Student: A tyrosine on a loop of the target, the Impact N-terminal domain-containing protein from Helicobacter, meets several side chains of this 69-residue minibinder. How does the rest fit?

Target: MKTLASQATKQMPIQAIGSFESKGSKFLSFLFPFAQFNESLSSLKEQHPKAVHFVSASRHYNEYGQILESFDDDKEPRGSSGTPSLNVLRGEELVEVGVVIVRYFGGTLLGVGGLVRAYTNAVQNAIESAKMQGLLVDYIHAETFELQIAYSALSVCEYEAKKLGLCFEKEAFLPFGVQVRVQGEKKYLEMFKTMYNNNFVFIANPK

Starting binder: MRKVHLELEEPDGTVYVFDYVSDDGRTAEIEAIRTDADGPRRMDFVLSDDEGMTREQILDIFADVAELV

The predicted pose of the binder on its target:
Amino acid sequence: MKTLASQATKQMPIQAIGSFESKGSKFLSFLFPFAQFNESLSSLKEQHPKAVHFVSASRHYNEYGQILESFDDDKEPRGSSGTPSLNVLRGEELVEVGVVIVRYFGGTLLGVGGLVRAYTNAVQNAIESAKMQGLLVDYIHAETFELQIAYSALSVCEYEAKKLGLCFEKEAFLPFGVQVRVQGEKKYLEMFKTMYNNNFVFIANPK
Amino acid sequence: MRKVHLELEEPDGTVYVFDYVSDDGRTAEIEAIRTDADGPRRMDFVLSDDEGMTREQILDIFADVAELV
Repeated sequence: MKTLASQATKQMPIQAIGSFESKGSKFLSFLFPFAQFNESLSSLKEQHPKAVHFVSASRHYNEYGQILESFDDDKEPRGSSGTPSLNVLRGEELVEVGVVIVRYFGGTLLGVGGLVRAYTNAVQNAIESAKMQGLLVDYIHAETFELQIAYSALSVCEYEAKKLGLCFEKEAFLPFGVQVRVQGEKKYLEMFKTMYNNNFVFIANPK
Repeated sequence: MRKVHLELEEPDGTVYVFDYVSDDGRTAEIEAIRTDADGPRRMDFVLSDDEGMTREQILDIFADVAELV
């Protein structure tokens, strides 16, 4: 998975811009970090009062670790704009991003096939702009598991977590154990939970 | 096939309509419609990795979706 380096380029808020023209219609595409998506959409509507459509798509992780995808055709024919735009984000494996395509009508109808191609190309061009600027970075969706570990199990749990490539943080030393936060990819975090449940906390759980 | 429908009206008269549909438990589709004084706005959502979500979890997702629509 990849995303925009929005905070890694701390001096300038980053968006990537593309364009496409067909039969006089102009399609301006704007790729944003998902955290800025609603604000960016509102700003674009204010900046482009004569545009006829503000098509959008996004992909982000929810609190359950699922990818929540969205699209809005903004009164374009159903399936002609939002869906193609989302498909480009999906094919590029982008997450924590959104795209808005601002359309100015050129006086000639494109038909549904023409719209699909135009929105696809516009979004592709924004992504190519991001690649040329070096704005795409790897994204690893990390999950967190918080637990209290008995002092007798602490060293083994820390070793097993590190062996799985997980981040292991000791947050607080308590009378009966250590409050710990374990972070990493869902796959390895679930392996840690299974090992832990089988060997330490559930087996040794105080009454 | 699982289906969840929710309608909410806020004190200011804004109405939300949510429809969740899952056919195979691998993906789910959500349609959200927000209607206020400026008229309706509709957005569509797709969830990946739908591994048997509870009704409560689906309602939590509707709350998140409401902030996007």

Tutor: That is target Tyr64, which lies against the binder's helix, while the binder's fourth strand pairs with a target strand. Every structure and binding effect here is a computed prediction, not a measurement.

Student: If tryptophan in place of binder Met43 were the only change, would predicted binding stay the same?

Tutor: No, it would fall sharply. Met43, on the fourth strand, rests against target Asp72, whereas the variant cannot be placed reliably. The indole may be too bulky. The start remains the running best, the basis for each round until something beats it.

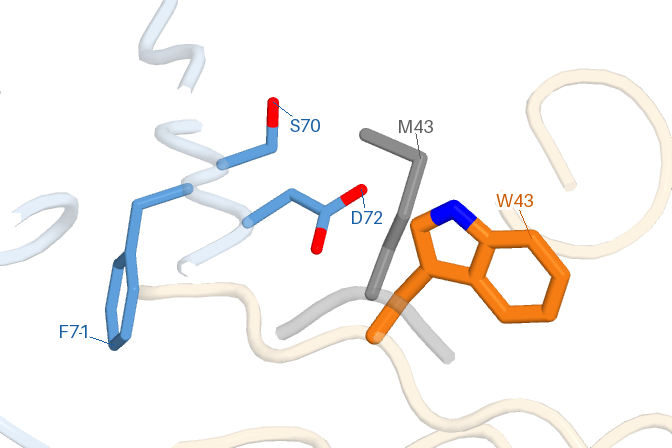
Tryptophan (orange) in place of binder Met43 (gray), with target Ser70, Phe71 and Asp72 in blue. Dashes in these pictures mark polar contacts in a single prediction; the discussion ignores those that don't recur across predictions.

Student: Would you expect leucine in place of binder Arg41 to help engagement?

Tutor: No, it should hinder it. This strand arginine forms a salt bridge with target Asp72. Leucine, being uncharged, cannot replace that and finds no lasting partner. Binder Met43 also loses touch with Asp72.

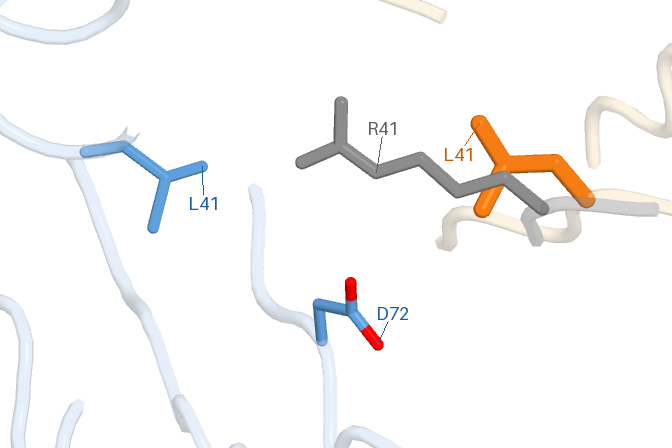
Leucine in place of binder Arg41, with target Leu41 and Asp72.

Student: What happens with proline in place of binder Leu47?

Tutor: Predicted binding deteriorates greatly. Leu47 nestles against target Gln66 and Leu68, but with proline no dependable arrangement emerges. Proline lacks an amide hydrogen and restricts the backbone, so it may distort the pairing strand as well as remove packing.

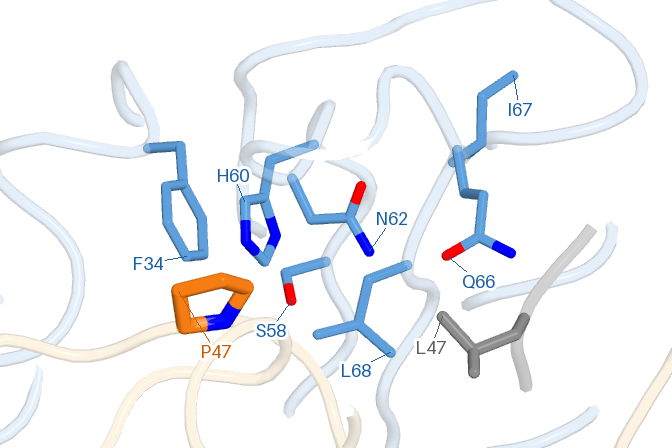
Proline in place of binder Leu47, overlaid on the earlier pose, with target Gln66, Ile67 and Leu68.

Student: What does glutamate in place of binder Leu47 do to affinity?

Tutor: It is predicted to reduce it severely. Again the docking is uncertain. Glutamate probably puts charge where leucine offers target Leu68 a nonpolar surface.

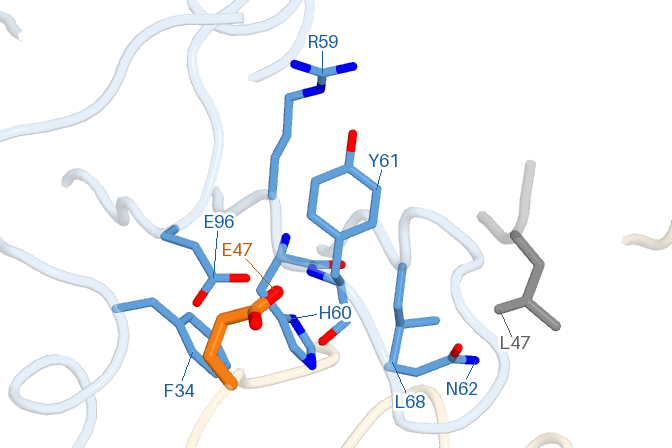
Glutamate in place of binder Leu47, overlaid on the earlier pose, with target Phe34, His60 and Leu68.

Student: Is asparagine in place of binder Asp60 worse than the running best?

Tutor: No, it is predicted to be far better, and becomes the running best. On the helix, Asp60 touches and hydrogen-bonds to target Tyr64, but sits near the negative target Glu63. Asparagine keeps the hydrogen bond without the charge, which likely relieves repulsion.

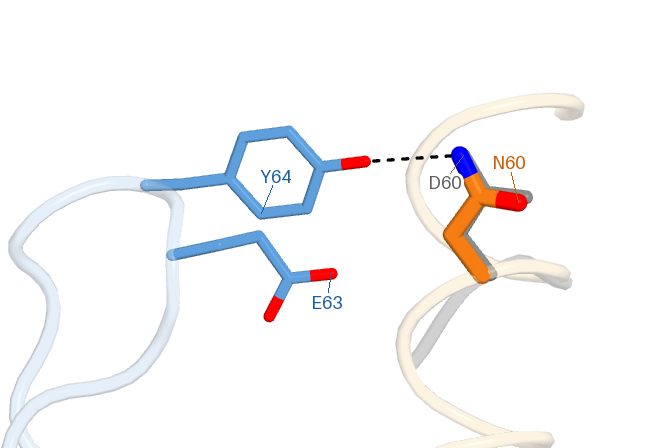
Asparagine in place of binder Asp60, with target Glu63 and Tyr64.

Student: Would glycine in place of binder Phe45 bind better or worse?

Tutor: Far worse, by prediction. The ring reaches from the strand to target Leu68 and Ser70, while glycine only grazes Glu69 and Ser70. Binder Met43 gains contact with target Phe71, apparently too little to make up for the missing side chain.

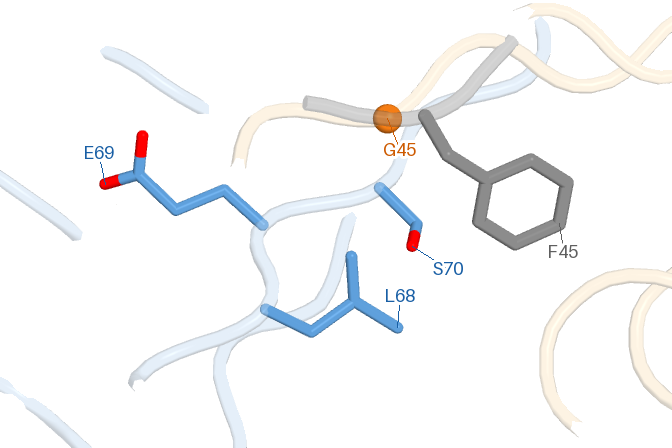
Glycine in place of binder Phe45, with target Leu68, Glu69 and Ser70.

Student: With valine in place of binder Phe45, would binding remain the same?

Tutor: No, it is expected to decrease. Valine still meets target Leu68, but leaves Ser70 to binder Met43, and binder Leu47 loses target Gln66. A smaller hydrophobic group seems to do only part of the ring's job.

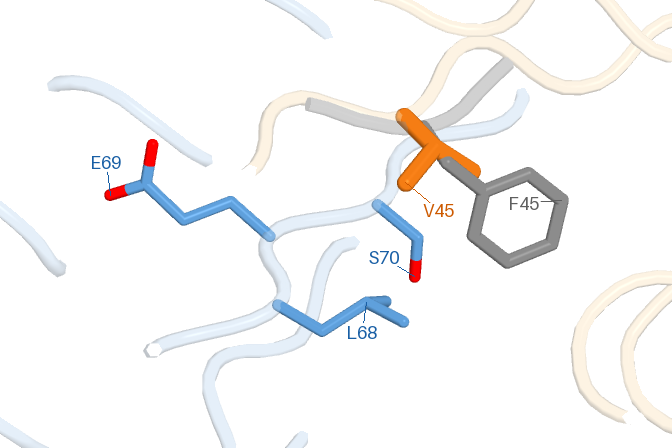
Valine in place of binder Phe45, with target Leu68, Glu69 and Ser70.

Student: Should phenylalanine in place of binder Val46 help?

Tutor: No, modelled binding weakens. The backbone hydrogen bond to target Glu69 survives, and the ring reaches target Phe71 and Leu86. However, binder Leu47 parts from target Gln66, and binder Ser48 loses its hydrogen bonds to target Ile67. The added bulk may unsettle the strand's fit.

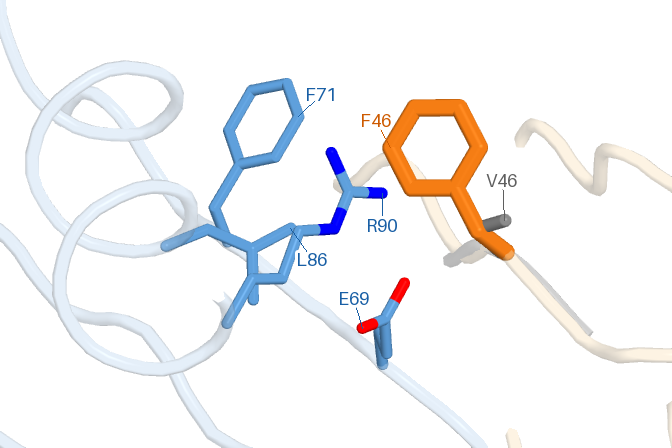
Phenylalanine in place of binder Val46, with target Glu69, Phe71 and Leu86.

Student: What happens when the binder carries proline in place of its own Leu68?

Tutor: Computed binding deteriorates badly. This helix leucine leans on target Phe34, and the variant has no trustworthy placement. Proline may disrupt the end of the helix and that contact with it.

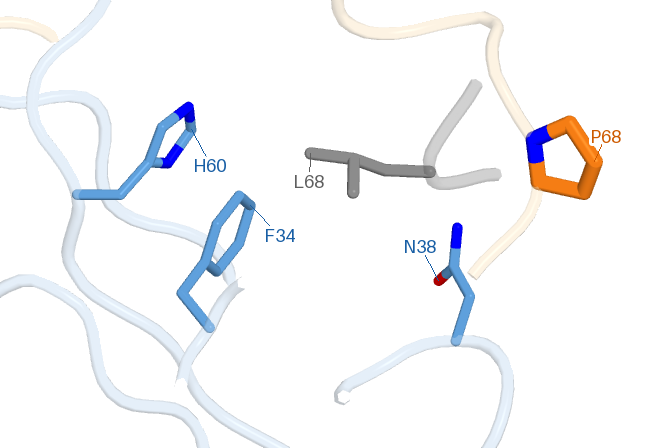
Proline in place of binder Leu68, overlaid on the earlier pose, with target Phe34, Asn38 and His60.

Student: What does leucine in place of binder Ile61 do to affinity?

Tutor: It lowers the predicted affinity. This helix position switches from target Tyr64 to target Leu68, and binder Ser48 loses a hydrogen bond to the target Ile67 backbone. The two side chains are isomers, so shape is the likely cause.

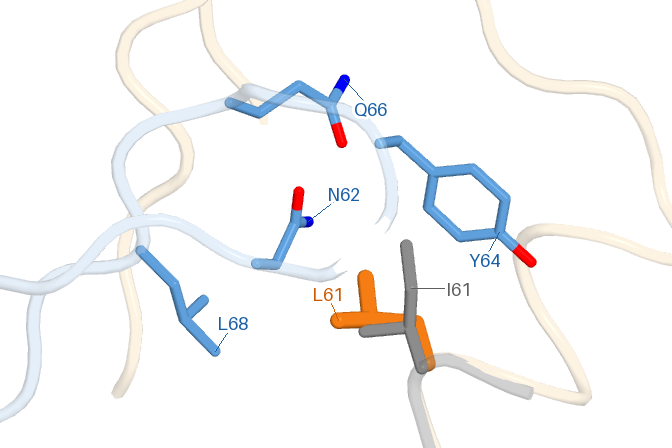
Leucine in place of binder Ile61, with target Tyr64 and Leu68.

Student: Is phenylalanine in place of binder Leu68 worse than the running best?

Tutor: Yes, it is modelled as worse. It retains target Phe34 and adds Asn38, so the contacts alone don't explain the drop.

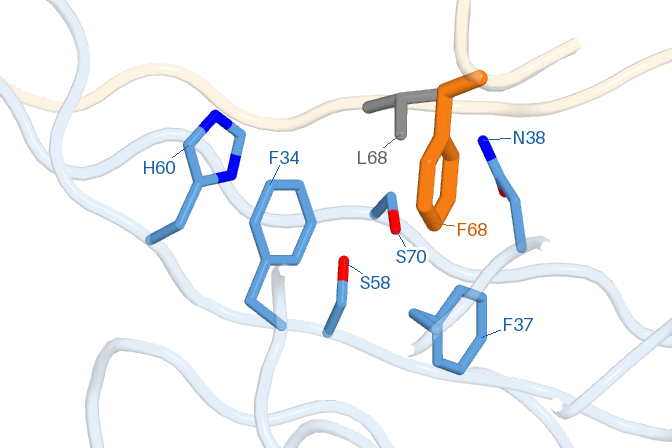
Phenylalanine in place of binder Leu68, with target Phe34, Phe37 and Asn38.

Student: Suppose I order methionine in place of binder Asp44. Better or worse?

Tutor: Neither; predicted binding is about the same, so Asp44 stays. Both residues lie against target Phe71 and share a backbone hydrogen bond with it, which needs no particular side chain. Binder Leu47 and Ser48 lose their links to target Gln66 and Ile67, here without evident cost.

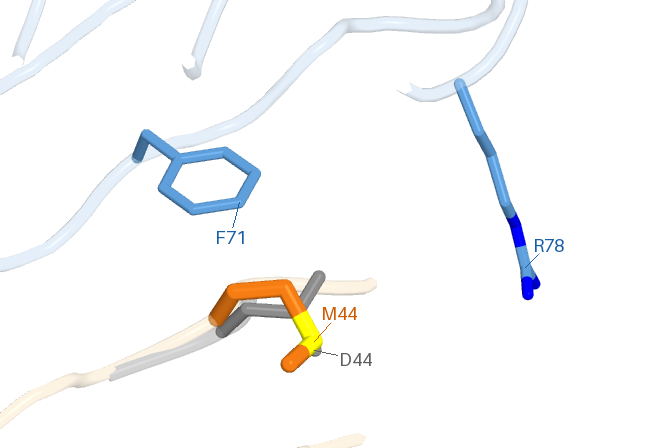
Methionine in place of binder Asp44, with target Phe71 and Arg78.

Student: If valine in place of binder Gln57 were the only difference, would binding remain the same?

Tutor: Yes, roughly, in the prediction, and Gln57 is kept. Either helix residue touches target Tyr64. Binder Ser48 trades its hydrogen bonds with target Ile67 for bonding to target Gln66, which binder Leu47 no longer contacts.

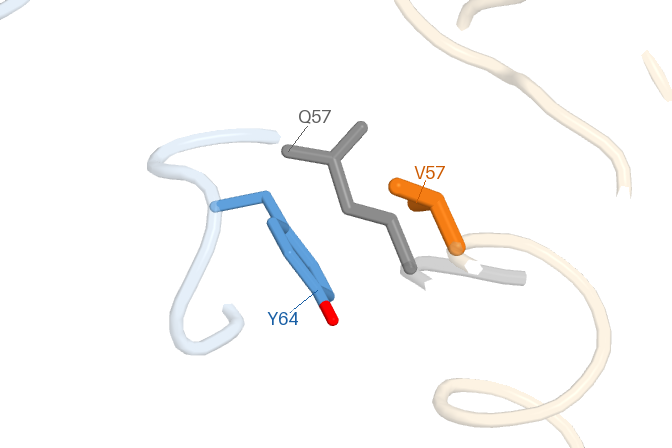
Valine in place of binder Gln57, with target Tyr64.

Student: Would you expect methionine in place of binder Leu68 to help?

Tutor: Yes, it is expected to help, and joins Asn60 in the running best. Methionine keeps target Phe34 and also reaches Phe37. Its flexible, unbranched chain may fit these aromatic rings better than leucine or a rigid ring does.

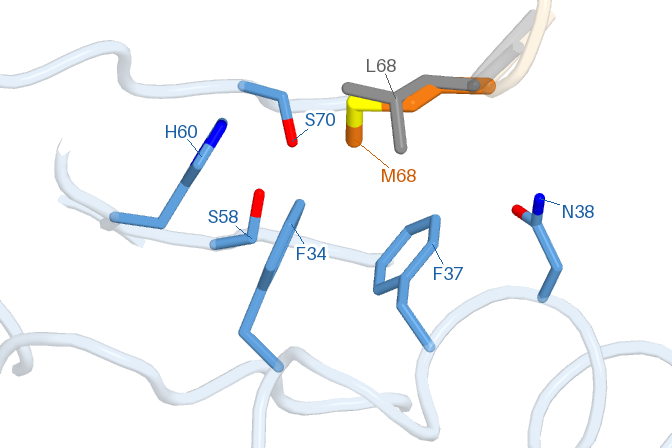
Methionine in place of binder Leu68, with target Phe34 and Phe37.

Student: What happens with tryptophan in place of binder Asn60?

Tutor: Binding is predicted to deteriorate. The binder docks differently, with tryptophan against target Lys75, Glu76 and Pro77, and the hydrogen bond to target Tyr64 is gone. The original site seems to suit a small, neutral, polar residue.

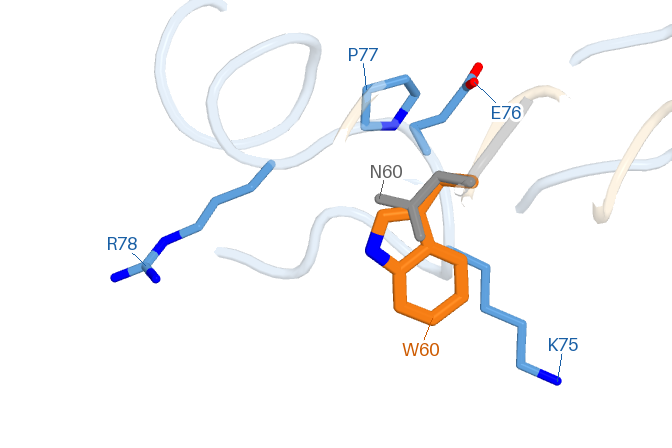
Tryptophan in place of binder Asn60, with the old binder overlaid on the new pose and target Lys75, Glu76 and Pro77 shown.

Student: What does tryptophan in place of binder Arg42 do to affinity?

Tutor: It reduces the computed affinity. This strand arginine lies near target Arg78, also positive, while tryptophan only brushes target Asp72 and Arg78. Removing a like charge does not guarantee a gain, and the contacts leave this loss unexplained.

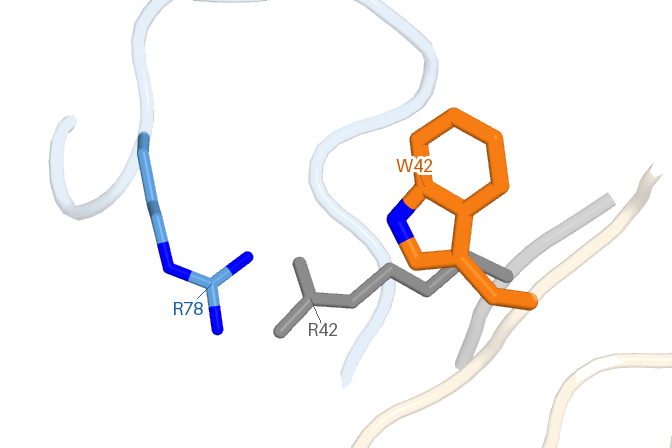
Tryptophan in place of binder Arg42, with target Arg78.

Student: Is threonine in place of binder Val46 worse than the running best?

Tutor: Yes, far worse in the prediction. Threonine keeps the backbone pairing with target Glu69 and adds a hydrogen bond to it, while binder Leu47 loses target Gln66. Taking a hydroxyl out of water may cost more than the bond repays, though the size of the drop is hard to explain.

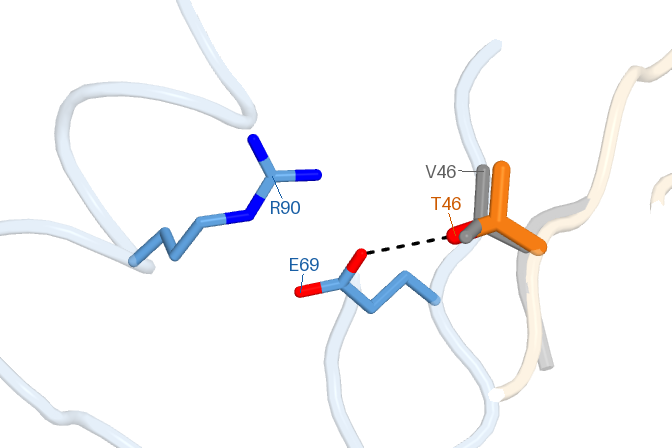
Threonine in place of binder Val46, with target Glu69 and Arg90.

Student: If I order valine in place of binder Asp50, should it bind better or worse?

Tutor: Better; predicted binding improves, and the substitution is carried forward. Either loop residue only skims target Gln66, but binder Ser48 gains a backbone hydrogen bond to that glutamine. The benefit may be indirect, through the shape of the loop.

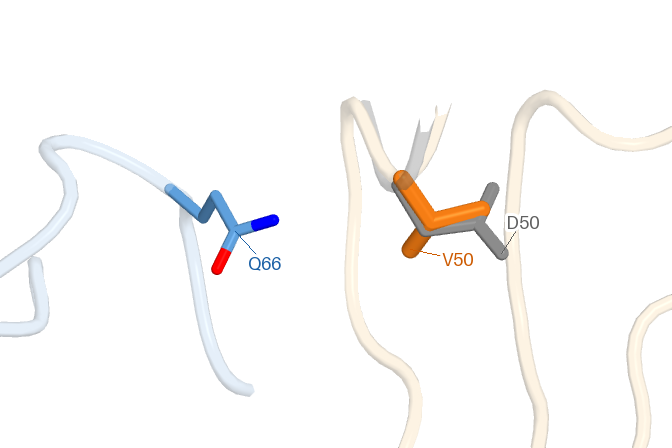
Valine in place of binder Asp50, with target Gln66.

Student: Which design ranks highest overall?

Tutor: The one combining Val50, Asn60 and Met68. It is predicted to bind far better than the start, with a confidently modelled interface.

Final binder: MRKVHLELEEPDGTVYVFDYVSDDGRTAEIEAIRTDADGPRRMDFVLSDVEGMTREQILNIFADVAEMV

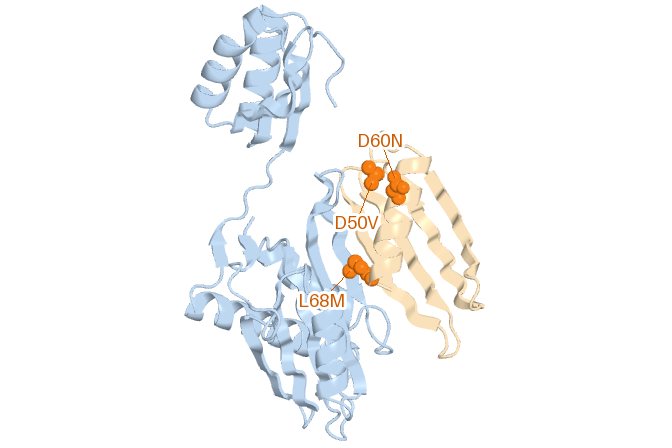
The whole final complex, with the target pale blue, the binder pale orange and binder Val50, Asn60 and Met68 as orange spheres.

Student: So what does this target want from a binder?

Tutor: The predictions favor a strand whose positions 44, 46 and 48 pair with the backbone of target Phe71, Glu69 and Ile67. Along it, they favor binder Arg41 for the salt bridge to target Asp72, a flexible Met43, and hydrophobic Phe45 and Leu47 against target Leu68. Binder Val46 does best small and nonpolar, Arg42 beats tryptophan, and valine beats aspartate at loop position 50.

On the binder's helix, they favor neutral Asn60 and branched Ile61 beside target Tyr64, and a pliable Met68 against target Phe34 and Phe37. Binder positions 44 and 57 tolerate the substitutions tried.

They argue against proline at binder positions 47 and 68, negative charge at 47 or 60, smaller side chains at 45, threonine at 46, and the bulky aromatics tried at 42, 43, 46, 60 and 68. Extra contacts alone do not ensure better predicted binding.